# Designing a minibinder against archaeal archease

The target is the protein archease from Archaea: MRAMQKRLSPAVKKGVVEGMSGTCGGFELLPHTADIMVRAKGRSIEEAFSNAAVGMYEVMTSVASIEPLEDREVVAEGFDLENLLYNFLENLLVLLDTEGFLVSRVKSLRISKTEEGYRLTAVVSGERFSPDKHESRVLVKAITYHEMRIYREDNCYVVEYVPDI

The starting design was this 81-residue minibinder: SEYERLAEEALDLVDKGEDPEKAKEILDFLLSSPENEIFYKKWFERYKGKSEEEVKKIFEDAGVPVKPRMLKAFKYMKEKQ

Co-folded model of the target and the binder:
Amino acid sequence: MRAMQKRLSPAVKKGVVEGMSGTCGGFELLPHTADIMVRAKGRSIEEAFSNAAVGMYEVMTSVASIEPLEDREVVAEGFDLENLLYNFLENLLVLLDTEGFLVSRVKSLRISKTEEGYRLTAVVSGERFSPDKHESRVLVKAITYHEMRIYREDNCYVVEYVPDI
Amino acid sequence: SEYERLAEEALDLVDKGEDPEKAKEILDFLLSSPENEIFYKKWFERYKGKSEEEVKKIFEDAGVPVKPRMLKAFKYMKEKQ
Repeated sequence: MRAMQKRLSPAVKKGVVEGMSGTCGGFELLPHTADIMVRAKGRSIEEAFSNAAVGMYEVMTSVASIEPLEDREVVAEGFDLENLLYNFLENLLVLLDTEGFLVSRVKSLRISKTEEGYRLTAVVSGERFSPDKHESRVLVKAITYHEMRIYREDNCYVVEYVPDI
Repeated sequence: SEYERLAEEALDLVDKGEDPEKAKEILDFLLSSPENEIFYKKWFERYKGKSEEEVKKIFEDAGVPVKPRMLKAFKYMKEKQ
């Protein structure tokens, strides 16, 4: 995907995709009233979930400033894909809560079907938050189901959600 | 630190069942801070000998809500111990 082509006035919010299609990857942050929507894409549901996770940290800080120095294993379960995404993102926030851990990269992520729904295992990479290094934008207080959507568009899986900030 | 002092103050209020509005205000501040790890560490140290249900009851009896992520963090820290 080329850089965003929409000419942004000073009042235009960040992260608008100008109707280009055929590109499956990454994330964007979209204005949403007083909040921000994360929209992520991937050629697989795993890639879309991975990009959705990294997008959550871009809400809170500059992901470019997070060096992938340490790994963490994350496991989540859910009775459907939305519940799985909710639990996965909340478990990442627990790493931030308990260890100050910021994620810039998902090294691997696998989703498996289970009798009760789905199981997700991931290895994420990042580093501990440091106020001297990492910008403090806003904290994600919680993940919500509000406007959470997981769907296909063309050849892409798309994940959208609105974190509570 | 100031965050450590505030965490101890809020948790003391909860334990005593005193001034739930002040306890809530302190917790809202700490949990909205990029330094919220300081609260979670103090919280775990104080209650690590109790079950999640016991901690939830302590907070409910004090009139201070426990959010689901607080219980997830507590469980995570117990498992890591």

Every structure and binding effect here is a presumably sensible estimate from a structure prediction model, and none was measured.

## Helices 3 and 5 and the target's Asp97–Glu99 stretch

The first variant, N36L/E37S/Y40K, changed the binder's helix 3. Asn36 had hydrogen-bonded to the target's Asp97, Tyr40 had rested against that same residue, and Glu37 had lain along Asp97, Thr98 and Glu99 while forming a salt bridge with the target's Arg128. The modelled interaction became much weaker, and the binder could no longer be placed reliably. Losing so much contact around Asp97 may have been responsible, though no single mutation can be blamed.

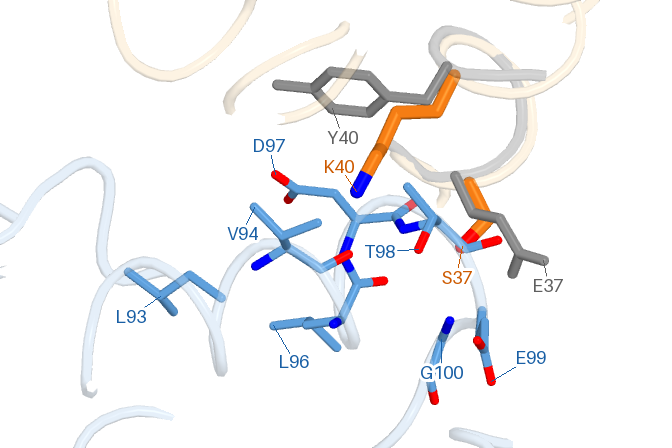
E37S and Y40K laid onto the earlier design's pose near the target's Asp97, Thr98 and Glu99, with old side chains gray, new ones orange and target residues blue. Here and below, any dashes link polar atoms that lie close in one sampled model; the description keeps to bonds found in a majority of the models.

Y76E replaced a helix 5 tyrosine that covered the target's Val94, Leu95, Thr98 and Glu99 and hydrogen-bonded to Glu99. This greatly weakened the modelled interaction and left the pose uncertain. Glutamate probably covered that surface poorly while bringing a negative charge up against Glu99.

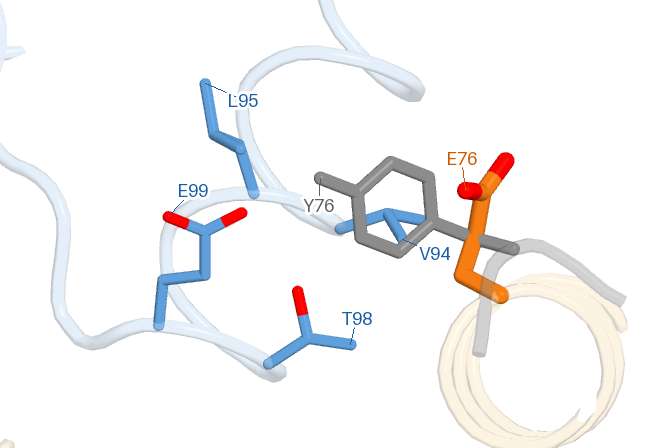
Y76E beside the target's Val94, Leu95, Thr98 and Glu99.

N36Y/K72H/K80H changed binder residues on both helices. Asn36 had its hydrogen bond to the target's Asp97, Lys72 had one to Asn87, and Lys80 formed a salt bridge with Glu99. The modelled interaction came out far weaker, with no dependable binding mode. Histidine is shorter than lysine and mostly neutral, so it may have served this acidic surface badly, but the bulky Tyr36 could also have contributed.

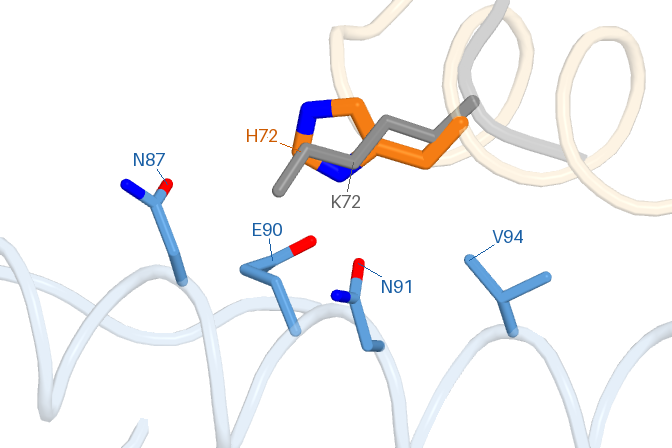
K72H with the target's Asn87, Glu90, Asn91 and Val94.

In A73P, the residue replaced was a helix 5 alanine that only grazed the target's Val94 and Thr98. A much weaker modelled interaction followed, and no trustworthy pose emerged. Proline lacks the backbone NH that a helix relies on, so it may have distorted the segment carrying the binder's Arg69, Lys72 and Tyr76.

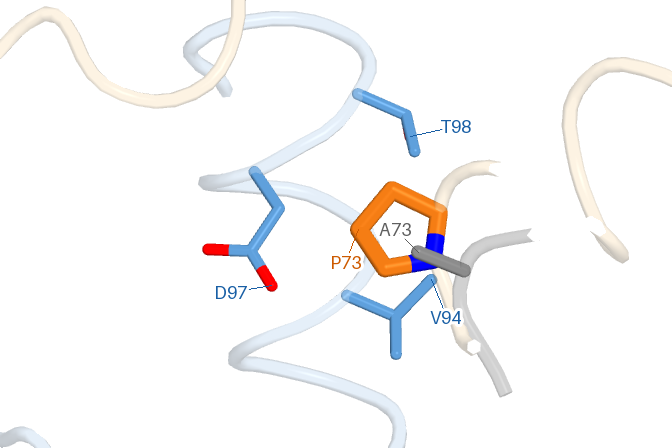
A73P laid onto the earlier design's pose, near the target's Val94, Asp97 and Thr98.

## Helix 2 and the exposed face of helix 5

L31M altered the binder's helix 2, where Leu31 made only glancing contact with the target's Leu139. The modelled interaction stayed about the same, and the starting design remained the running best. Methionine brushed Leu139 just as lightly, so exchanging one hydrophobic side chain for another at the rim apparently mattered little.

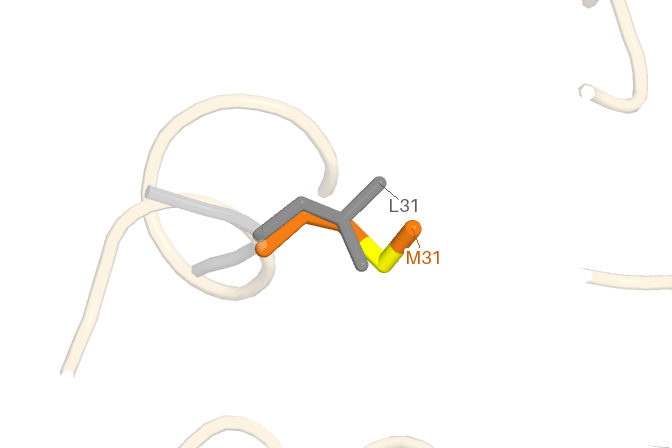
L31M, with no target residue close enough to be drawn.

Y76W put another aromatic residue in place of the binder's Tyr76, with its contacts to the target's Val94, Leu95, Thr98 and Glu99. The modelled interaction got weaker. Tryptophan touched only Val94, and the hydrogen bond to Glu99 was gone. The larger ring presumably could not lie along the target helix and offer a donor in the right place.

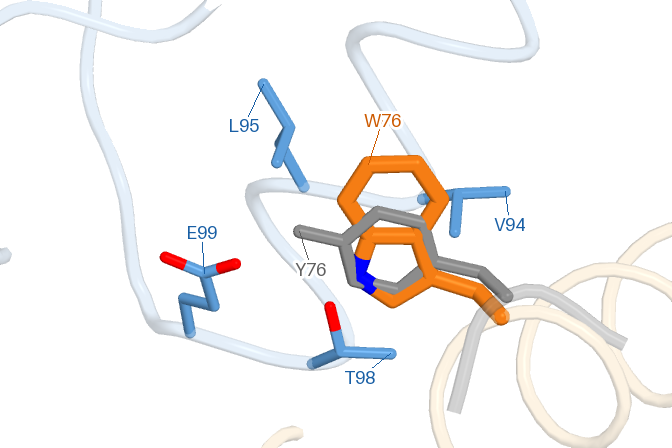
Y76W next to the target's Val94, Leu95, Thr98 and Glu99.

R69D reversed a charge on helix 5. The binder's Arg69 had leaned on the target's Leu93 and Val94, formed a salt bridge with Asp97 and hydrogen-bonded to the backbone of Val140 and Lys141. The modelled interaction weakened sharply, and the binder's position became unclear. Aspartate is short, cannot donate those hydrogen bonds and would be expected to repel Asp97.

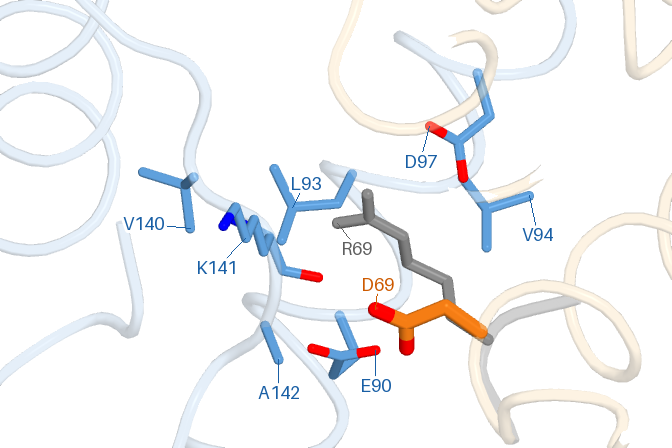
R69D laid onto the earlier design's pose, among the target's Glu90, Asp97, Val140 and Lys141.

K72Y exchanged the binder lysine that hydrogen-bonded to the target's Asn87 for an aromatic residue. The result was a far weaker modelled interaction without a settled pose. With the target's Glu90 and Asn91 also nearby, this polar spot probably suited a flexible, positive side chain better than a rigid ring.

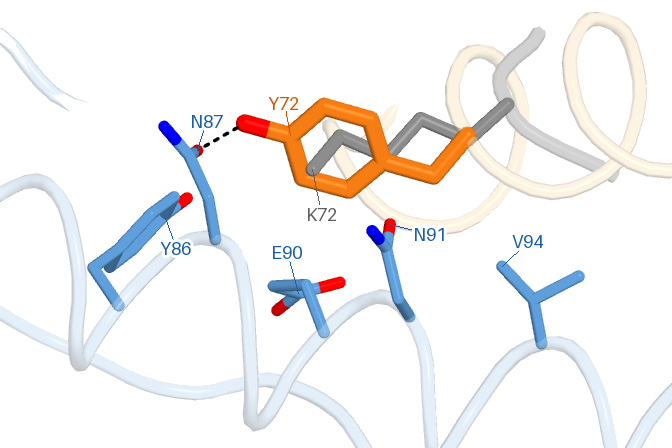
K72Y near the target's Tyr86, Asn87, Glu90 and Asn91.

R69E placed a longer acid at the binder arginine that linked the target's Asp97 to the backbone of Val140 and Lys141. Again the modelled interaction was much weaker and the placement unreliable. Extra length was no remedy, which suggests that the position needed a positive charge and hydrogen-bond donors.

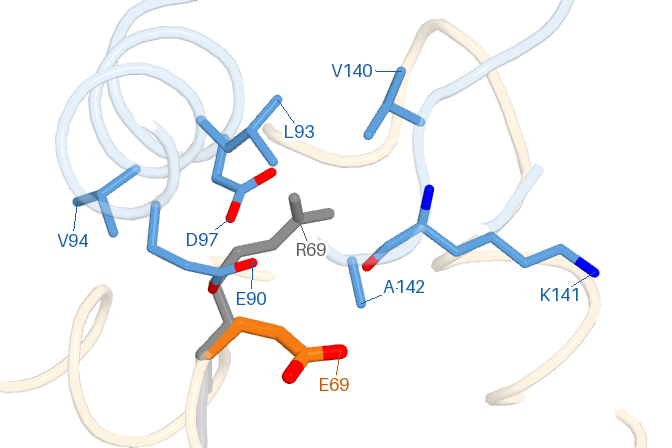
R69E laid onto the earlier design's pose, with the target's Leu93, Asp97, Val140 and Lys141.

## The central helix contacts and their neighbours

E37Y replaced the binder glutamate that ran along the target's Asp97, Thr98 and Glu99 and paired with Arg128. The modelled interaction was essentially unchanged, so the mutation was not carried forward. Tyr37 lay against Glu99 and Gly100 instead. Elsewhere, the binder's Pro34 gained contact with the target's Ser136 and its Glu35 with Phe129, while its Tyr76 lost touch with Leu95. Gains and losses may have cancelled, and the Arg128 salt bridge appeared dispensable.

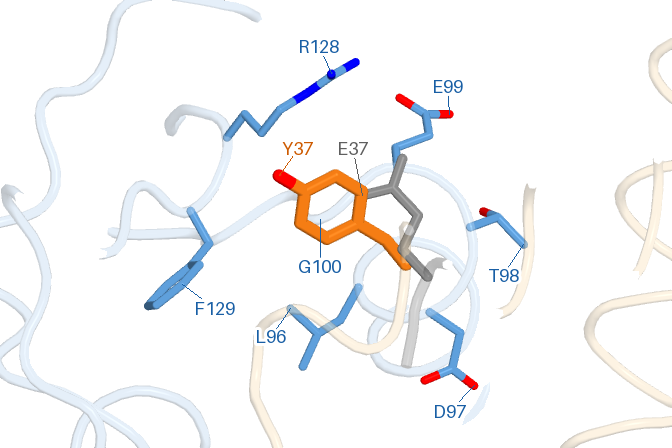
E37Y beside the target's Asp97, Glu99, Gly100 and Arg128.

L31R/Y40H/Y76E spanned three binder helices. Leu31 had skimmed the target's Leu139, Tyr40 had sat against Asp97, and Tyr76 had covered Val94, Leu95, Thr98 and Glu99. The modelled interaction weakened, and the pose was doubtful. Y76E had been damaging alone and could account for this. The drop was smaller here, but without a reliable structure that is poor evidence that the other mutations compensated.

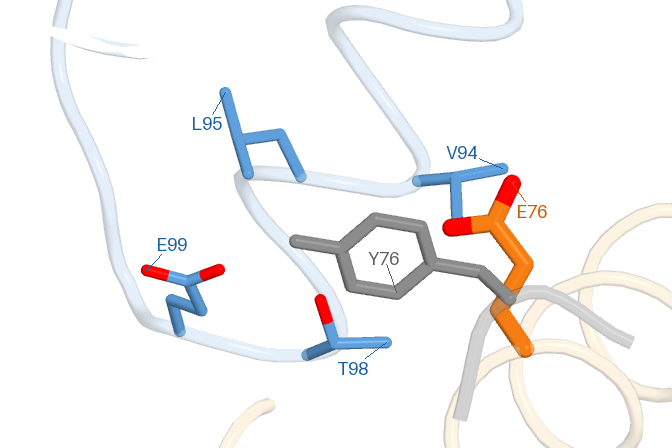
Y76E from this variant, near the target's Val94, Leu95, Thr98 and Glu99.

N36D turned the binder asparagine that hydrogen-bonded to the target's Asp97 into an acid of nearly the same shape. The modelled interaction became weaker, with no clear docking arrangement. The likely cause was electrostatic, since a neutral amide gave way to a carboxylate facing another carboxylate.

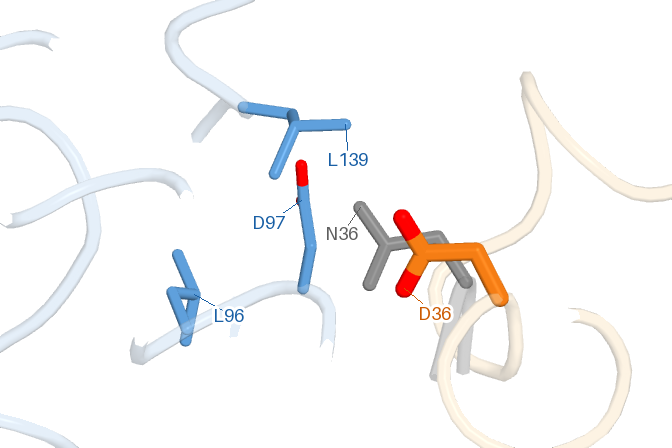
N36D with the target's Leu96, Asp97 and Leu139.

A73Q lengthened the binder alanine that sat in faint contact with the target's Val94 and Thr98. This made the modelled interaction far weaker and the pose uncertain. Glutamine is comfortable in helices, so crowding is a likelier explanation than a broken helix. Together with A73P, it suggested that a small, helix-friendly residue let the two surfaces approach closely.

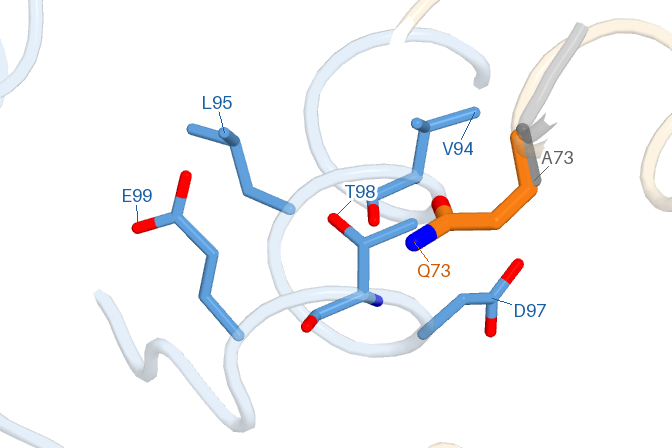
A73Q laid onto the earlier design's pose, facing the target's Val94, Asp97 and Thr98.

Next came S32G/N36I/Y76R. The binder's Ser32 had been in marginal contact with the target's Leu139 and Lys141, Asn36 had hydrogen-bonded to Asp97, and Tyr76 had covered Val94, Leu95 and Thr98 while bonding to Glu99. The modelled interaction got stronger, and this variant became the running best, with all three mutations carried forward.

Gly32 remained peripheral, and Ile36 rested against Asp97 without a hydrogen bond. Arg76 kept the contacts with Val94, Leu95 and Thr98, hydrogen-bonded to Thr98 and formed a salt bridge with Glu99, although it also came near the like charge of the target's Arg72. The binder's Arg69 and Lys72 both picked up contact with the target's Glu90, the lysine through a salt bridge. Better charge pairing along helix 5 is a plausible reason for the gain, but none of these mutations was tested alone.

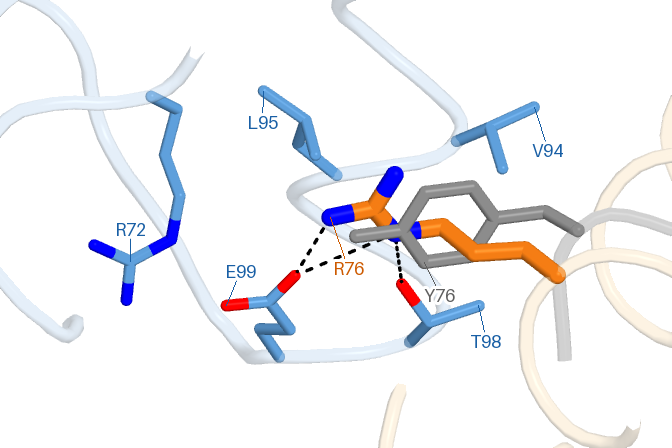
Y76R among the target's Arg72, Val94, Leu95, Thr98 and Glu99.

R69E was then tried in this new background, where the binder's Arg69 touched the target's Glu90 and Leu93, paired with Asp97 and bonded to the backbone of Val140 and Lys141. The modelled interaction weakened drastically, and the binder again lacked a reliable position. The other mutations evidently could not make up for an acid placed near both Glu90 and Asp97.

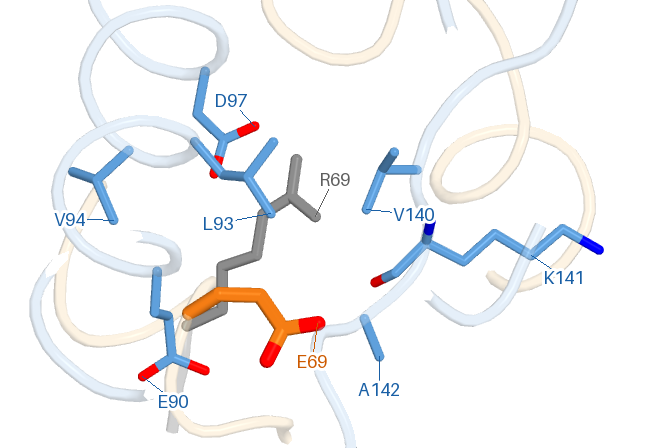
R69E laid onto the earlier design's pose, near the target's Glu90, Asp97, Val140 and Lys141.

## The binder loop opposite the target's Phe129

P34F changed the loop before the binder's helix 3. In the running best, Pro34 only just reached the target's Phe129 and Ser136. The modelled interaction became much stronger, making this the new running best. Phe34 nestled against the target's Met60, Phe129, Ser136, Val138 and Leu139, while the binder's Ile36 gained contact with Leu96 and its Glu37 with Asp97. The ring probably filled a largely hydrophobic patch that proline had left uncovered, and as the only mutation it can take the credit.

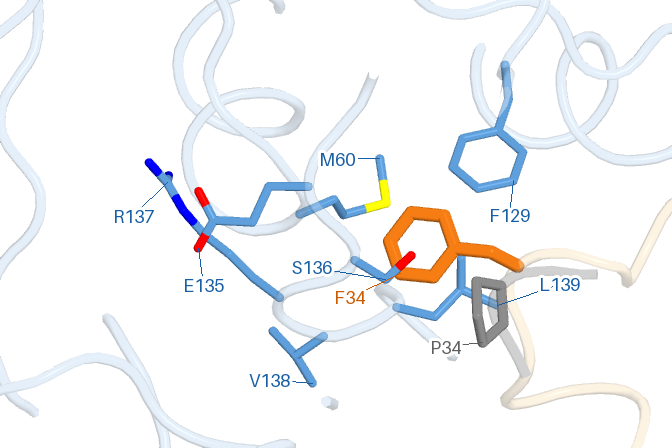
P34F with the target's Met60, Phe129, Ser136, Val138 and Leu139.

F34H/I36V/E37I altered that ring and the start of the binder's helix 3. Phe34 had occupied the patch around the target's Met60 and Phe129, Ile36 had touched Leu96 and Asp97, and Glu37 had lain along Asp97 to Glu99 and paired with Arg128. The modelled interaction turned far weaker.

His34 hydrogen-bonded to the Met60 backbone and touched Phe129 and Ser136 through Leu139, but no longer packed with Met60. Val36 reached only Leu96, and Ile37 kept the contacts along Asp97 to Glu99 without the salt bridge. A new contact between the binder's Glu35 and Phe129 did not compensate, nor did relief of the like-charge approaches to the target's Arg72 and Arg128. A polar ring in the hydrophobic patch is a reasonable suspect, particularly as E37Y had lost the same salt bridge harmlessly, but the mutations cannot be separated.

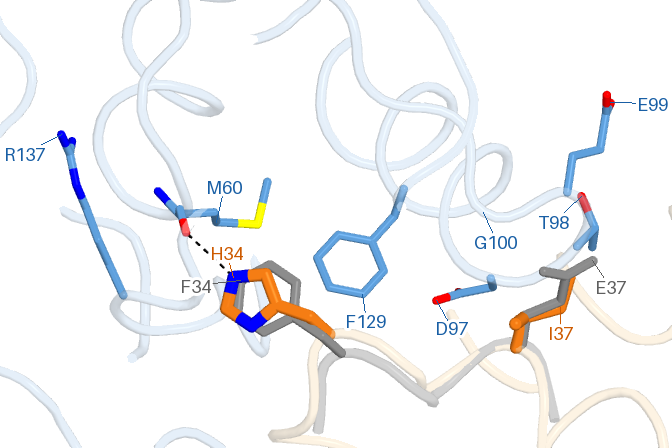
F34H and E37I near the target's Met60, Asp97, Thr98, Glu99 and Phe129.

F34Y added a hydroxyl to the binder ring that sat against the target's Met60, Phe129, Ser136, Val138 and Leu139. The modelled interaction was weaker. Tyr34 gained a hydrogen bond to the Met60 backbone and kept most of the packing, but lost Val138. Accommodating the hydroxyl may have shifted the ring, costing more than the new bond returned.

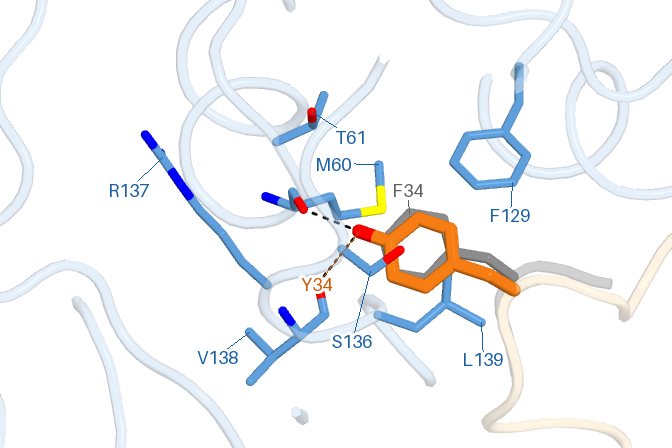
F34Y beside the target's Met60, Phe129, Val138 and Leu139.

## What this archease surface wants from a binder

The best design overall carried S32G/P34F/N36I/Y76R, and its modelled interaction was much stronger than that of the start, with a confidently predicted interface.

Its sequence was: SEYERLAEEALDLVDKGEDPEKAKEILDFLLGSFEIEIFYKKWFERYKGKSEEEVKKIFEDAGVPVKPRMLKAFKRMKEKQ

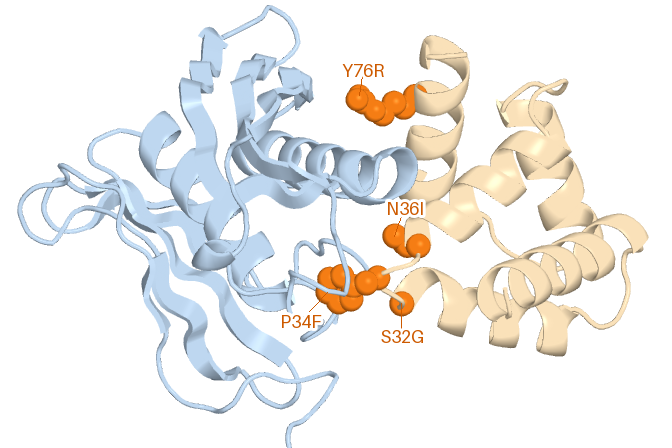
The whole final complex, with the target pale blue, the binder pale orange and side chains that differ from the start as orange spheres.

The predictions favored a nonpolar aromatic ring at binder position 34, against the target's Met60, Phe129, Val138 and Leu139. Phenylalanine did best, and variants with a more polar ring fared worse despite an added hydrogen bond. Nearby, the binder's Ile36 and Tyr40 covered the target's Leu96 and Asp97, although their individual contributions were not isolated. Positions 31 and 37 each tolerated a substitution without benefit.

Along binder helix 5, the predictions favored long, positive side chains facing the target's acids: Arg69 for Asp97 and the Val140–Lys141 backbone, Lys72 for Glu90 and the neighbouring asparagines, and Arg76 and Lys80 for Glu99. The evidence was clearest for Arg69 and Lys72, since Arg76 and Lys80 were only judged in combinations. Position 73 did best as a small alanine. The changes to avoid, as modelled, were acids at binder positions 36, 69 and 76, an aromatic ring at 72, tryptophan at 76, and proline or a longer side chain at 73.